# Fitting a helical minibinder to a plant peptidylprolyl isomerase

How can a helix cover a patch of aromatic rings while also suiting the polar loops around it? The rings offer greasy surface to bury, but the loops expose backbone groups and charged side chains that give up water at a cost. That is the problem this site on a flowering-plant peptidylprolyl isomerase poses for a 72-residue minibinder. All structures here are computer models, and the effects on binding are predicted from them, not measured.

Target sequence: MGFEKEVLRNGNGPKPSAGQKVTVHCTGFGKNGDLNLKFWSTKDPGQQPFSFEIGKGKVIKGWDEGVLGMQLGEVAKLRCTPDYAYGAGGFPAWGIQPNSVLVFEIEVLSIE

Starting binder: SWVEIGMRLKEMVESGKYDLYDVLEMSEDFLEKVENEFDNWDGGDEQEHNMYYGMTMFMNMVIDMTRTKIAQ

In silico complex, binder last:
């Protein structure tokens, strides 16, 4: 199960390799069990792109596996099952309930 | 708990009652502590792992909020 990916805009660069630093814009949905409710976005006023080391278990499984398949400049939606997101524990600070499916719209801005 | 600390720092930024430079330093110090513990974490259960992910992303959001308010 894991995740499903829908490409919204093709990239025109390389895909990241495990261990690289990837910087993304991201909007996350699934607050209160509602896939229409945003819980966070790097595009909100006062926010900025988020960077992480890919393929090293530093982010939820849906990002580690999903973003590895994304090219530089690509925009995609990743629909993550709970076990590829925050699982049975959820994350209360963002209103993510236990066993929540989450959708992330992700744009790969840079790979280092 | 770490979640409670993070939510408190967010409230401090939002309240307008605190020196934003002090809150920024506290938030950056806390994120560094979270990241260090995550880097040294010995592979506990998946829920602990998910907590580290959430805290890292949440604190980056709080720090961004604080820096933006300082710049205004």
């Amino acid at each position: 199960m894991g995740f499903e990916k829908e490409v919204l805009r093709n990239g025109n660069g390389p895909k990241p390799s495990a261990g690289q630093k990837v910087t993304v814009h991201c909007t996350g949905f699934g607050k209160n069990g509602d896939l229409n409710l945003k819980f966070w976005s790097t595009k909100d006023p006062g926010q900025q792109p988020f960077s992480f080391e890919i393929g090293k278990g530093k982010v939820i499984k849906g990002w580690d596996e999903g973003v590895l398949g994304m090219q530089l400049g690509e925009v995609a939606k990743l629909r993550c099952t709970p076990d590829y997101a925050y699982g049975a524990g959820g994350f209360p600070a963002w209103g993510i309930q236990p066993n929540s499916v989450l959708v992330f719209e992700i744009e790969v801005l840079s790979i280092e | 708990s770490w979640v409670e600390i993070g939510m408190r720092l967010k409230e401090m930024v939002e309240s307008g009652k605190y020196d934003l430079y002090d809150v920024l330093e506290m938030s950056e110090d806390f994120l560094e502590k979270v990241e260090n513990e995550f880097d040294n974490w010995d592979g506990g259960d998946e829920q602990e792992h998910n907590m580290y992910y959430g805290m890292t992303m949440f604190m980056n959001m709080v720090i961004d909020m604080t820096r933006t308010k300082i710049a205004q």

The binder meets the target mainly through helix 3. Each variant is made from the running best, initially the starting design, and compared with it.

## F38Y and E46F

What happens with new aromatic side chains at the edge of the interface?

The variant ranks lower. Binder F38, on helix 2, only grazes target G57 and K58, and binder E46, on helix 3, grazes target K61 and D83. The variant cannot be placed reliably on the target, and such faint original contacts do not explain why.

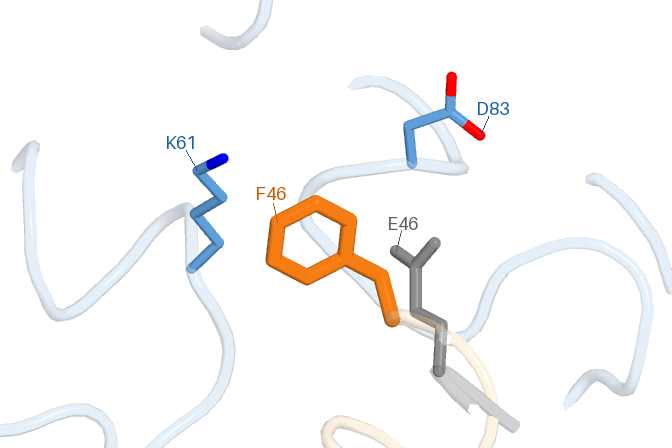
Binder E46F near target K61 and D83, with the old side chain gray, the new one orange and target residues blue. Here and below, any dashes link polar atoms that lie close in one sampled model; the discussion ignores those that don't recur across predictions.

## N50T and M57V

Can helix 3 take two short, branched residues?

Together they rank lower. Binder N50 lies against target Y86 and hydrogen-bonds to its backbone, while binder M57 reaches target W40, F50, W63 and W94. No dependable binding arrangement emerges afterward. Valine may lack the reach of methionine, though either substitution could be responsible.

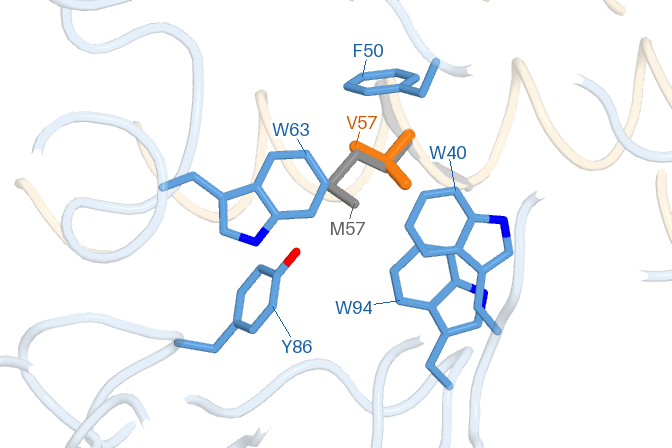
Binder M57V, with the variant laid onto the earlier design's pose, among target W40, F50, W63, Y86 and W94.

## F58R

How does arginine fare in place of this helix 3 phenylalanine?

It ranks lower. The binder's ring rests against target F91, A93 and W94, and with arginine the modelled complex becomes uncertain. A charged group is probably a poor partner for this nonpolar stretch of loop.

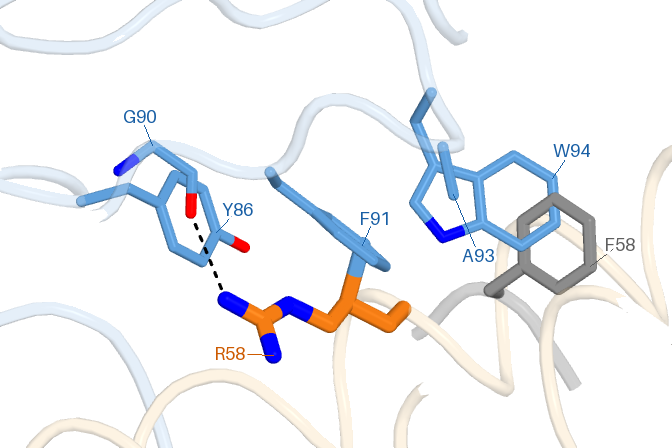
Binder F58R with target Y86, G90, F91, A93 and W94.

## V3I

Does one more carbon on helix 1 matter?

The ranking is essentially unchanged. Binder V3 just brushes target F91 and A93, whereas isoleucine settles against target F91 and P92. The closer contact brings no clear predicted benefit, so valine stays.

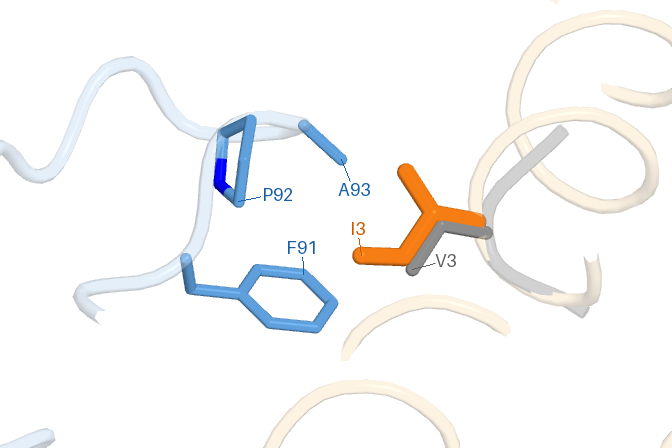
Binder V3I beside target F91, P92 and A93.

## D64S

What if a helix 3 aspartate shrinks to serine?

This variant ranks about level and is not kept. Serine still touches target Q47 and Q48 but lacks the aspartate's hydrogen bond to the Q48 backbone. New contacts may compensate: binder V3 meets target F91, and binder M65 forms a backbone-to-backbone hydrogen bond with target G46.

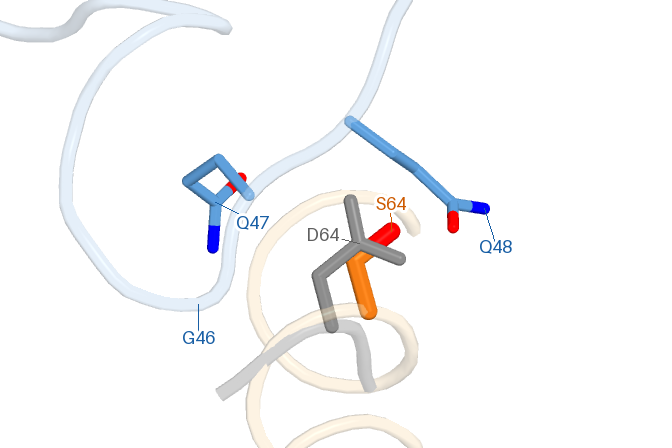
Binder D64S beside target G46, Q47 and Q48.

## M61Q

Can a polar side chain of similar length stand in for methionine?

Glutamine ranks about the same. Like binder M61 on helix 3, it lies against target W40 and Q47 and keeps a backbone hydrogen bond to the latter. It adds a hydrogen bond to target W94, which may only repay the cost of taking an amide out of water. Methionine stays.

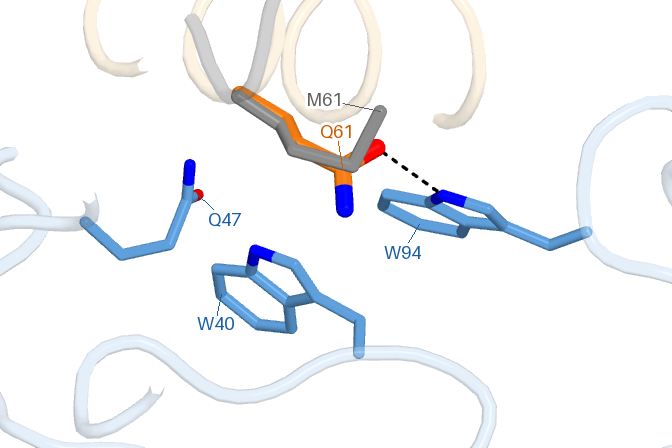
Binder M61Q with target W40, Q47 and W94.

## M7F

How does a ring do where helix 1 meets the target?

M7F lowers the ranking. Binder M7 rests on target A93, while the phenylalanine variant has no trustworthy placement. A rigid ring may fit poorly where a flexible chain can adapt.

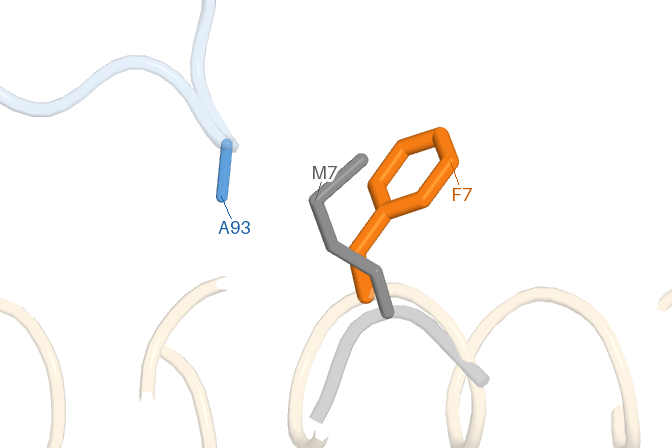
Binder M7F next to target A93.

## F38G

What follows from removing this helix 2 side chain altogether?

The ranking holds about steady. The light touch on target G57 and K58 disappears, suggesting the ring adds little to the interface. Elsewhere, binder Q47 gains a hydrogen bond to the backbone of target G89, and binder M61 reaches target W94. The starting design remains the running best.

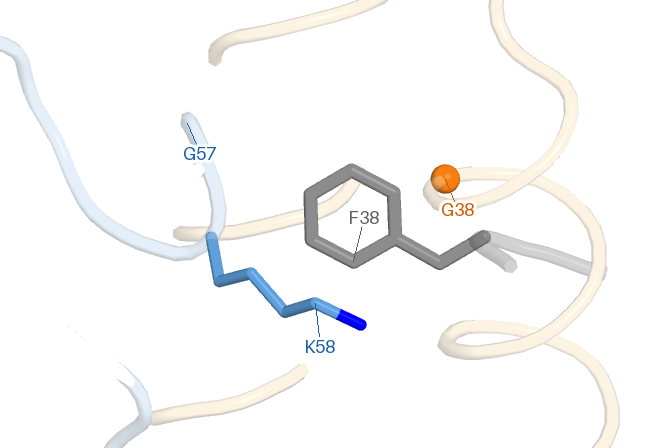
Binder F38G near target G57 and K58.

## M61K and D64T

How do lysine and threonine fare toward the end of helix 3?

The pair ranks lower. Binder M61 and D64 together cover target W40, Q47 and Q48, and the variant's contacts cannot be read with confidence. Both positions have tolerated a neutral polar residue, so lysine's charge or threonine's branching within a helix may be the trouble.

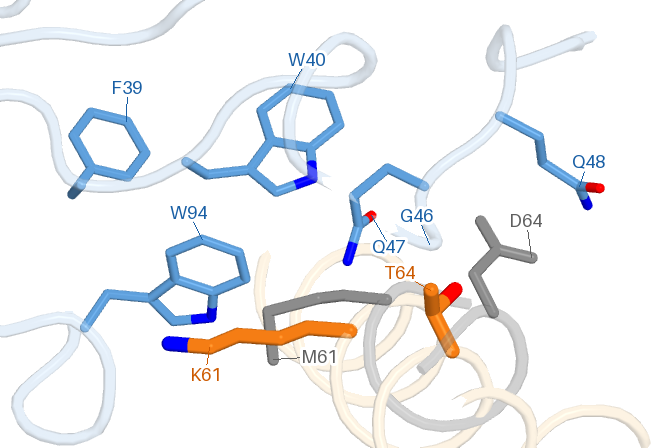
Binder M61K and D64T with target F39, W40, G46, Q47, Q48 and W94.

## M55L and F58Y

What do two conservative substitutions facing target F91 do?

They rank higher, and both enter the running best. Binder L55 contacts target F91 as methionine does, and binder Y58 keeps phenylalanine's partners, target F91, A93 and W94. Binder M61 also picks up target W94. Leucine, being less flexible, may pack at lower cost, but this variant cannot divide the credit.

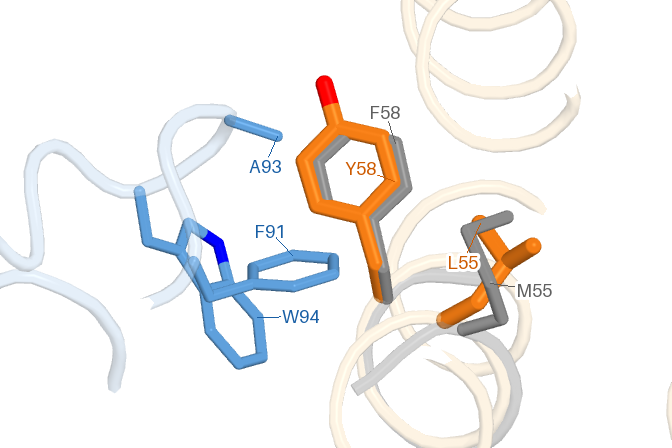
Binder F58Y and M55L against target F91, A93 and W94.

## G54A

What does a single methyl group change within helix 3?

Alanine ranks higher and is carried forward. Binder G54 scarcely reaches target Y86, F91 and W94, whereas alanine sits against Y86 and F91. The methyl plausibly fills a small gap, and alanine also favors a helix more than glycine does. Binder V3 and Q47 gain contact with target F91 and A88, respectively, although binder N50 loses its hydrogen bond to the target Y86 backbone.

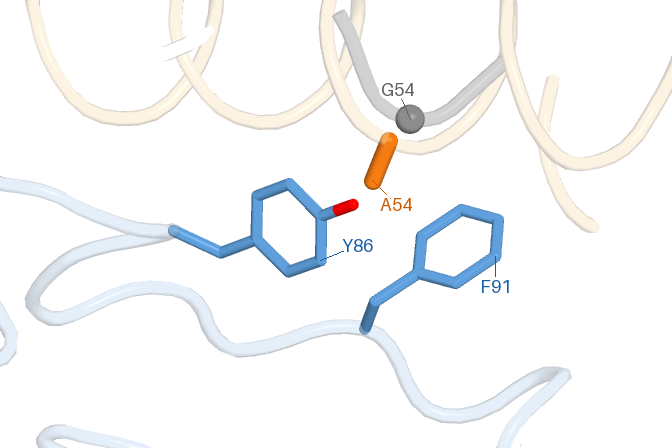
Binder G54A beside target Y86 and F91.

## M57E and N60F

How are an acid and an extra ring received among the target's aromatics?

The result ranks lower. In the running best, binder M57 contacts target W40, F50 and W94. Glutamate loses W40 and gains a hydrogen bond to target Y86, which may not pay for burying a charge. Binder position 60 touches target F50 as either residue, and its share in the outcome is unknown.

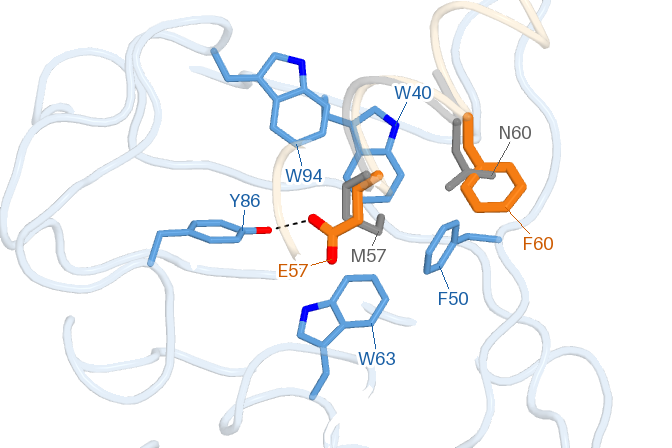
Binder M57E and N60F among target W40, F50, W63, Y86 and W94.

## H49R

Does it matter what occupies a helix 3 position just outside the interface?

H49R ranks higher and joins the running best. Histidine has no consistent target contact, and arginine brings its positive charge near target K61, which would ordinarily be unfavorable. Binder N50 regains its hydrogen bond to the target Y86 backbone, while binder F38 and Q47 lose their packing against target K58 and A88, respectively. These contacts do not clearly explain the gain.

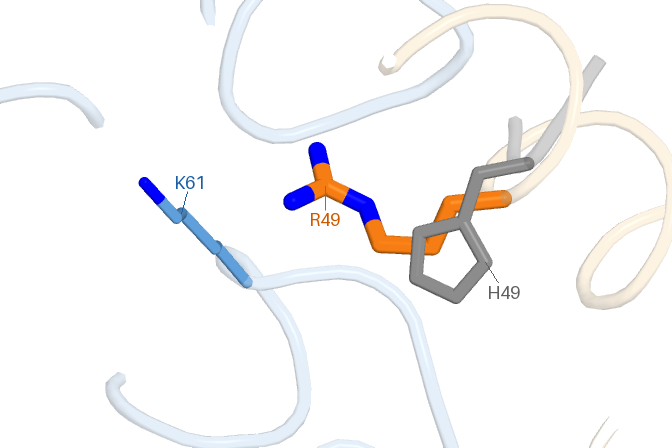
Binder H49R near target K61.

## A54I

What happens when the alanine grows to isoleucine?

The variant ranks far lower. Isoleucine keeps target Y86 and F91 and adds W94. Binder F38 and Q47 recover their packing and binder R49 hydrogen-bonds to the target G57 backbone, but binder N50 loses its bond to target Y86. Despite the added contacts, the branched side chain probably crowds a tight space and shifts the helix.

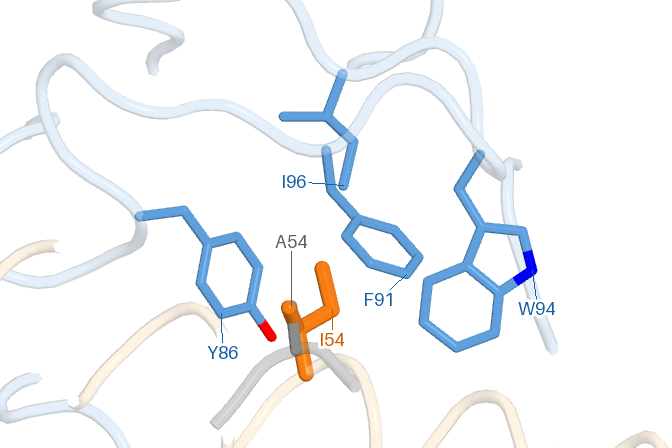
Binder A54I with target Y86, F91, W94 and I96.

## A54G and T68A

What comes of trimming two helix 3 side chains?

The ranking shows no clear change, and neither substitution is kept. Binder G54 only skims the target Y86 and F91 rings that alanine rests on. Binder A68 still touches target G46 but loses threonine's hydrogen bond to its backbone. Given the earlier gain from G54A, either T68A offsets a loss or the methyl matters less in this design.

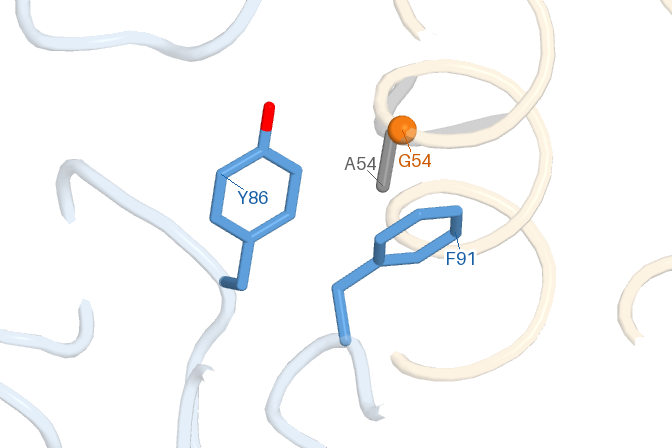
Binder A54G beside target Y86 and F91.

## T56F

How does a large ring fare at a helix 3 position with no regular target partner?

It ranks far lower. Phenylalanine makes only glancing contact with target K58, which does not account for so large a drop. It may instead disturb the packing of the binder's own helices.

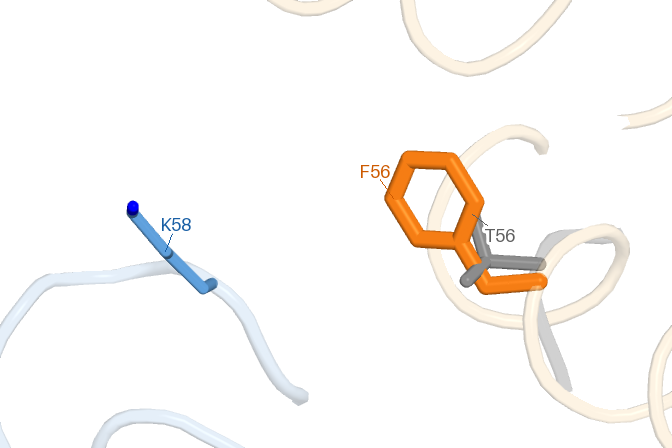
Binder T56F near target K58.

## Y58R

What does arginine do at position 58 in the current running best?

Y58R sends the ranking far lower. Binder Y58 lies against target F91, A93 and W94, and without it the binder finds no convincing position. Together with F58R, this suggests that the patch prefers an uncharged ring.

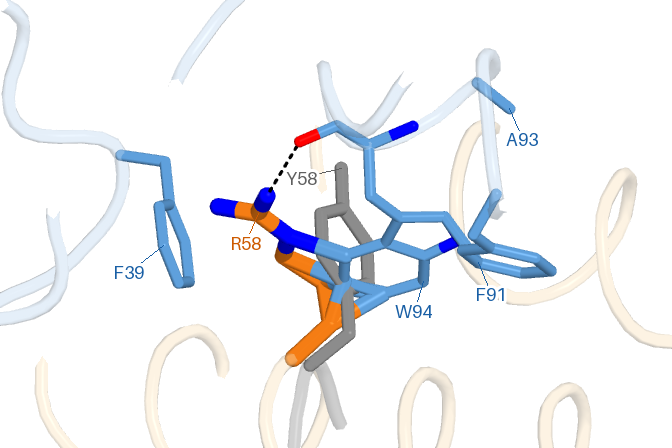
Binder Y58R with target F39, F91, A93 and W94.

## N50I

Can a hydrophobic residue replace the asparagine beside target Y86?

Isoleucine ranks lower. It still touches target Y86, but its side chain cannot hydrogen-bond. Binder Y53 also loses both its packing and its hydrogen bond with target G57, whose backbone now bonds to binder R49. The branched residue may alter how this part of helix 3 sits.

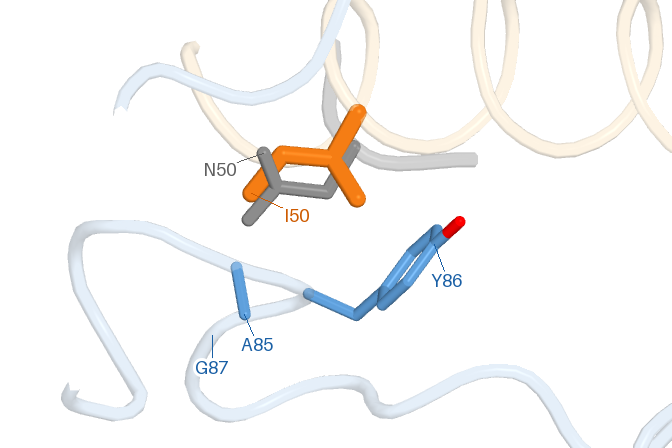
Binder N50I beside target A85, Y86 and G87.

## F38L and Y58F

What results from leucine on helix 2 together with a return to phenylalanine on helix 3?

This combination ranks higher and becomes the running best. Binder L38 grazes only target K58, where phenylalanine also grazes G57. Binder F58 keeps target F91, A93 and W94, and binder N50 loses its hydrogen bond to target Y86. The contacts offer no clear explanation, and neither substitution can be credited alone.

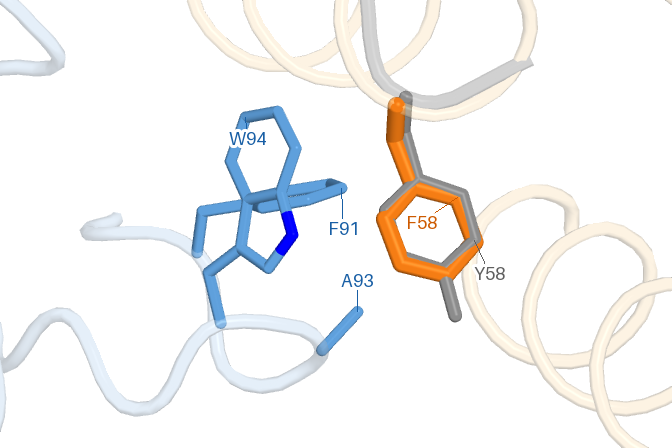
Binder Y58F against target F91, A93 and W94.

## The design with F38L, H49R, G54A and M55L

That last variant is the best overall. It ranks far higher than the start, and its interface is predicted with confidence.

Final binder: SWVEIGMRLKEMVESGKYDLYDVLEMSEDFLEKVENELDNWDGGDEQERNMYYALTMFMNMVIDMTRTKIAQ

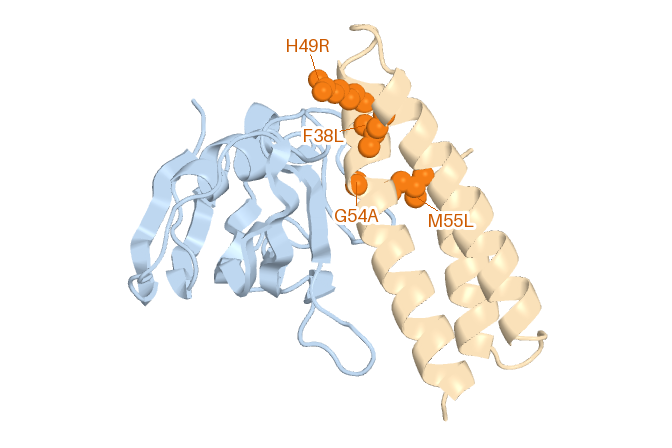
The final complex, with the target pale blue, the binder pale orange and side chains that differ from the start as orange spheres.

## What does this target want from a binder?

The predictions favor a largely nonpolar face on helix 3. Binder M57 supplies a long, flexible chain for target W40, F50, W63 and W94. An aromatic residue at binder 58 covers target F91, A93 and W94, with leucine at 55 alongside. Binder 54 is best kept small, with alanine meeting target Y86 and F91.

Around this core, the models favor residues that can both pack and hydrogen-bond: binder Y53 along target G57 to I60, and binder N50 beside target Y86, although the latter's bond comes and goes. Binder D39 forms a salt bridge with target K58, but neither it nor Y53 is tested by substitution. Binder 61 accepts methionine or glutamine, and 64 accepts aspartate or serine.

The predictions most strongly disfavor isoleucine at binder 54, phenylalanine at 56 and arginine at 58. They also count against phenylalanine at 7, isoleucine at 50 and, on the evidence of paired substitutions only, glutamate at 57 or lysine at 61. Matching size and polarity to each position appears to matter more than adding contacts.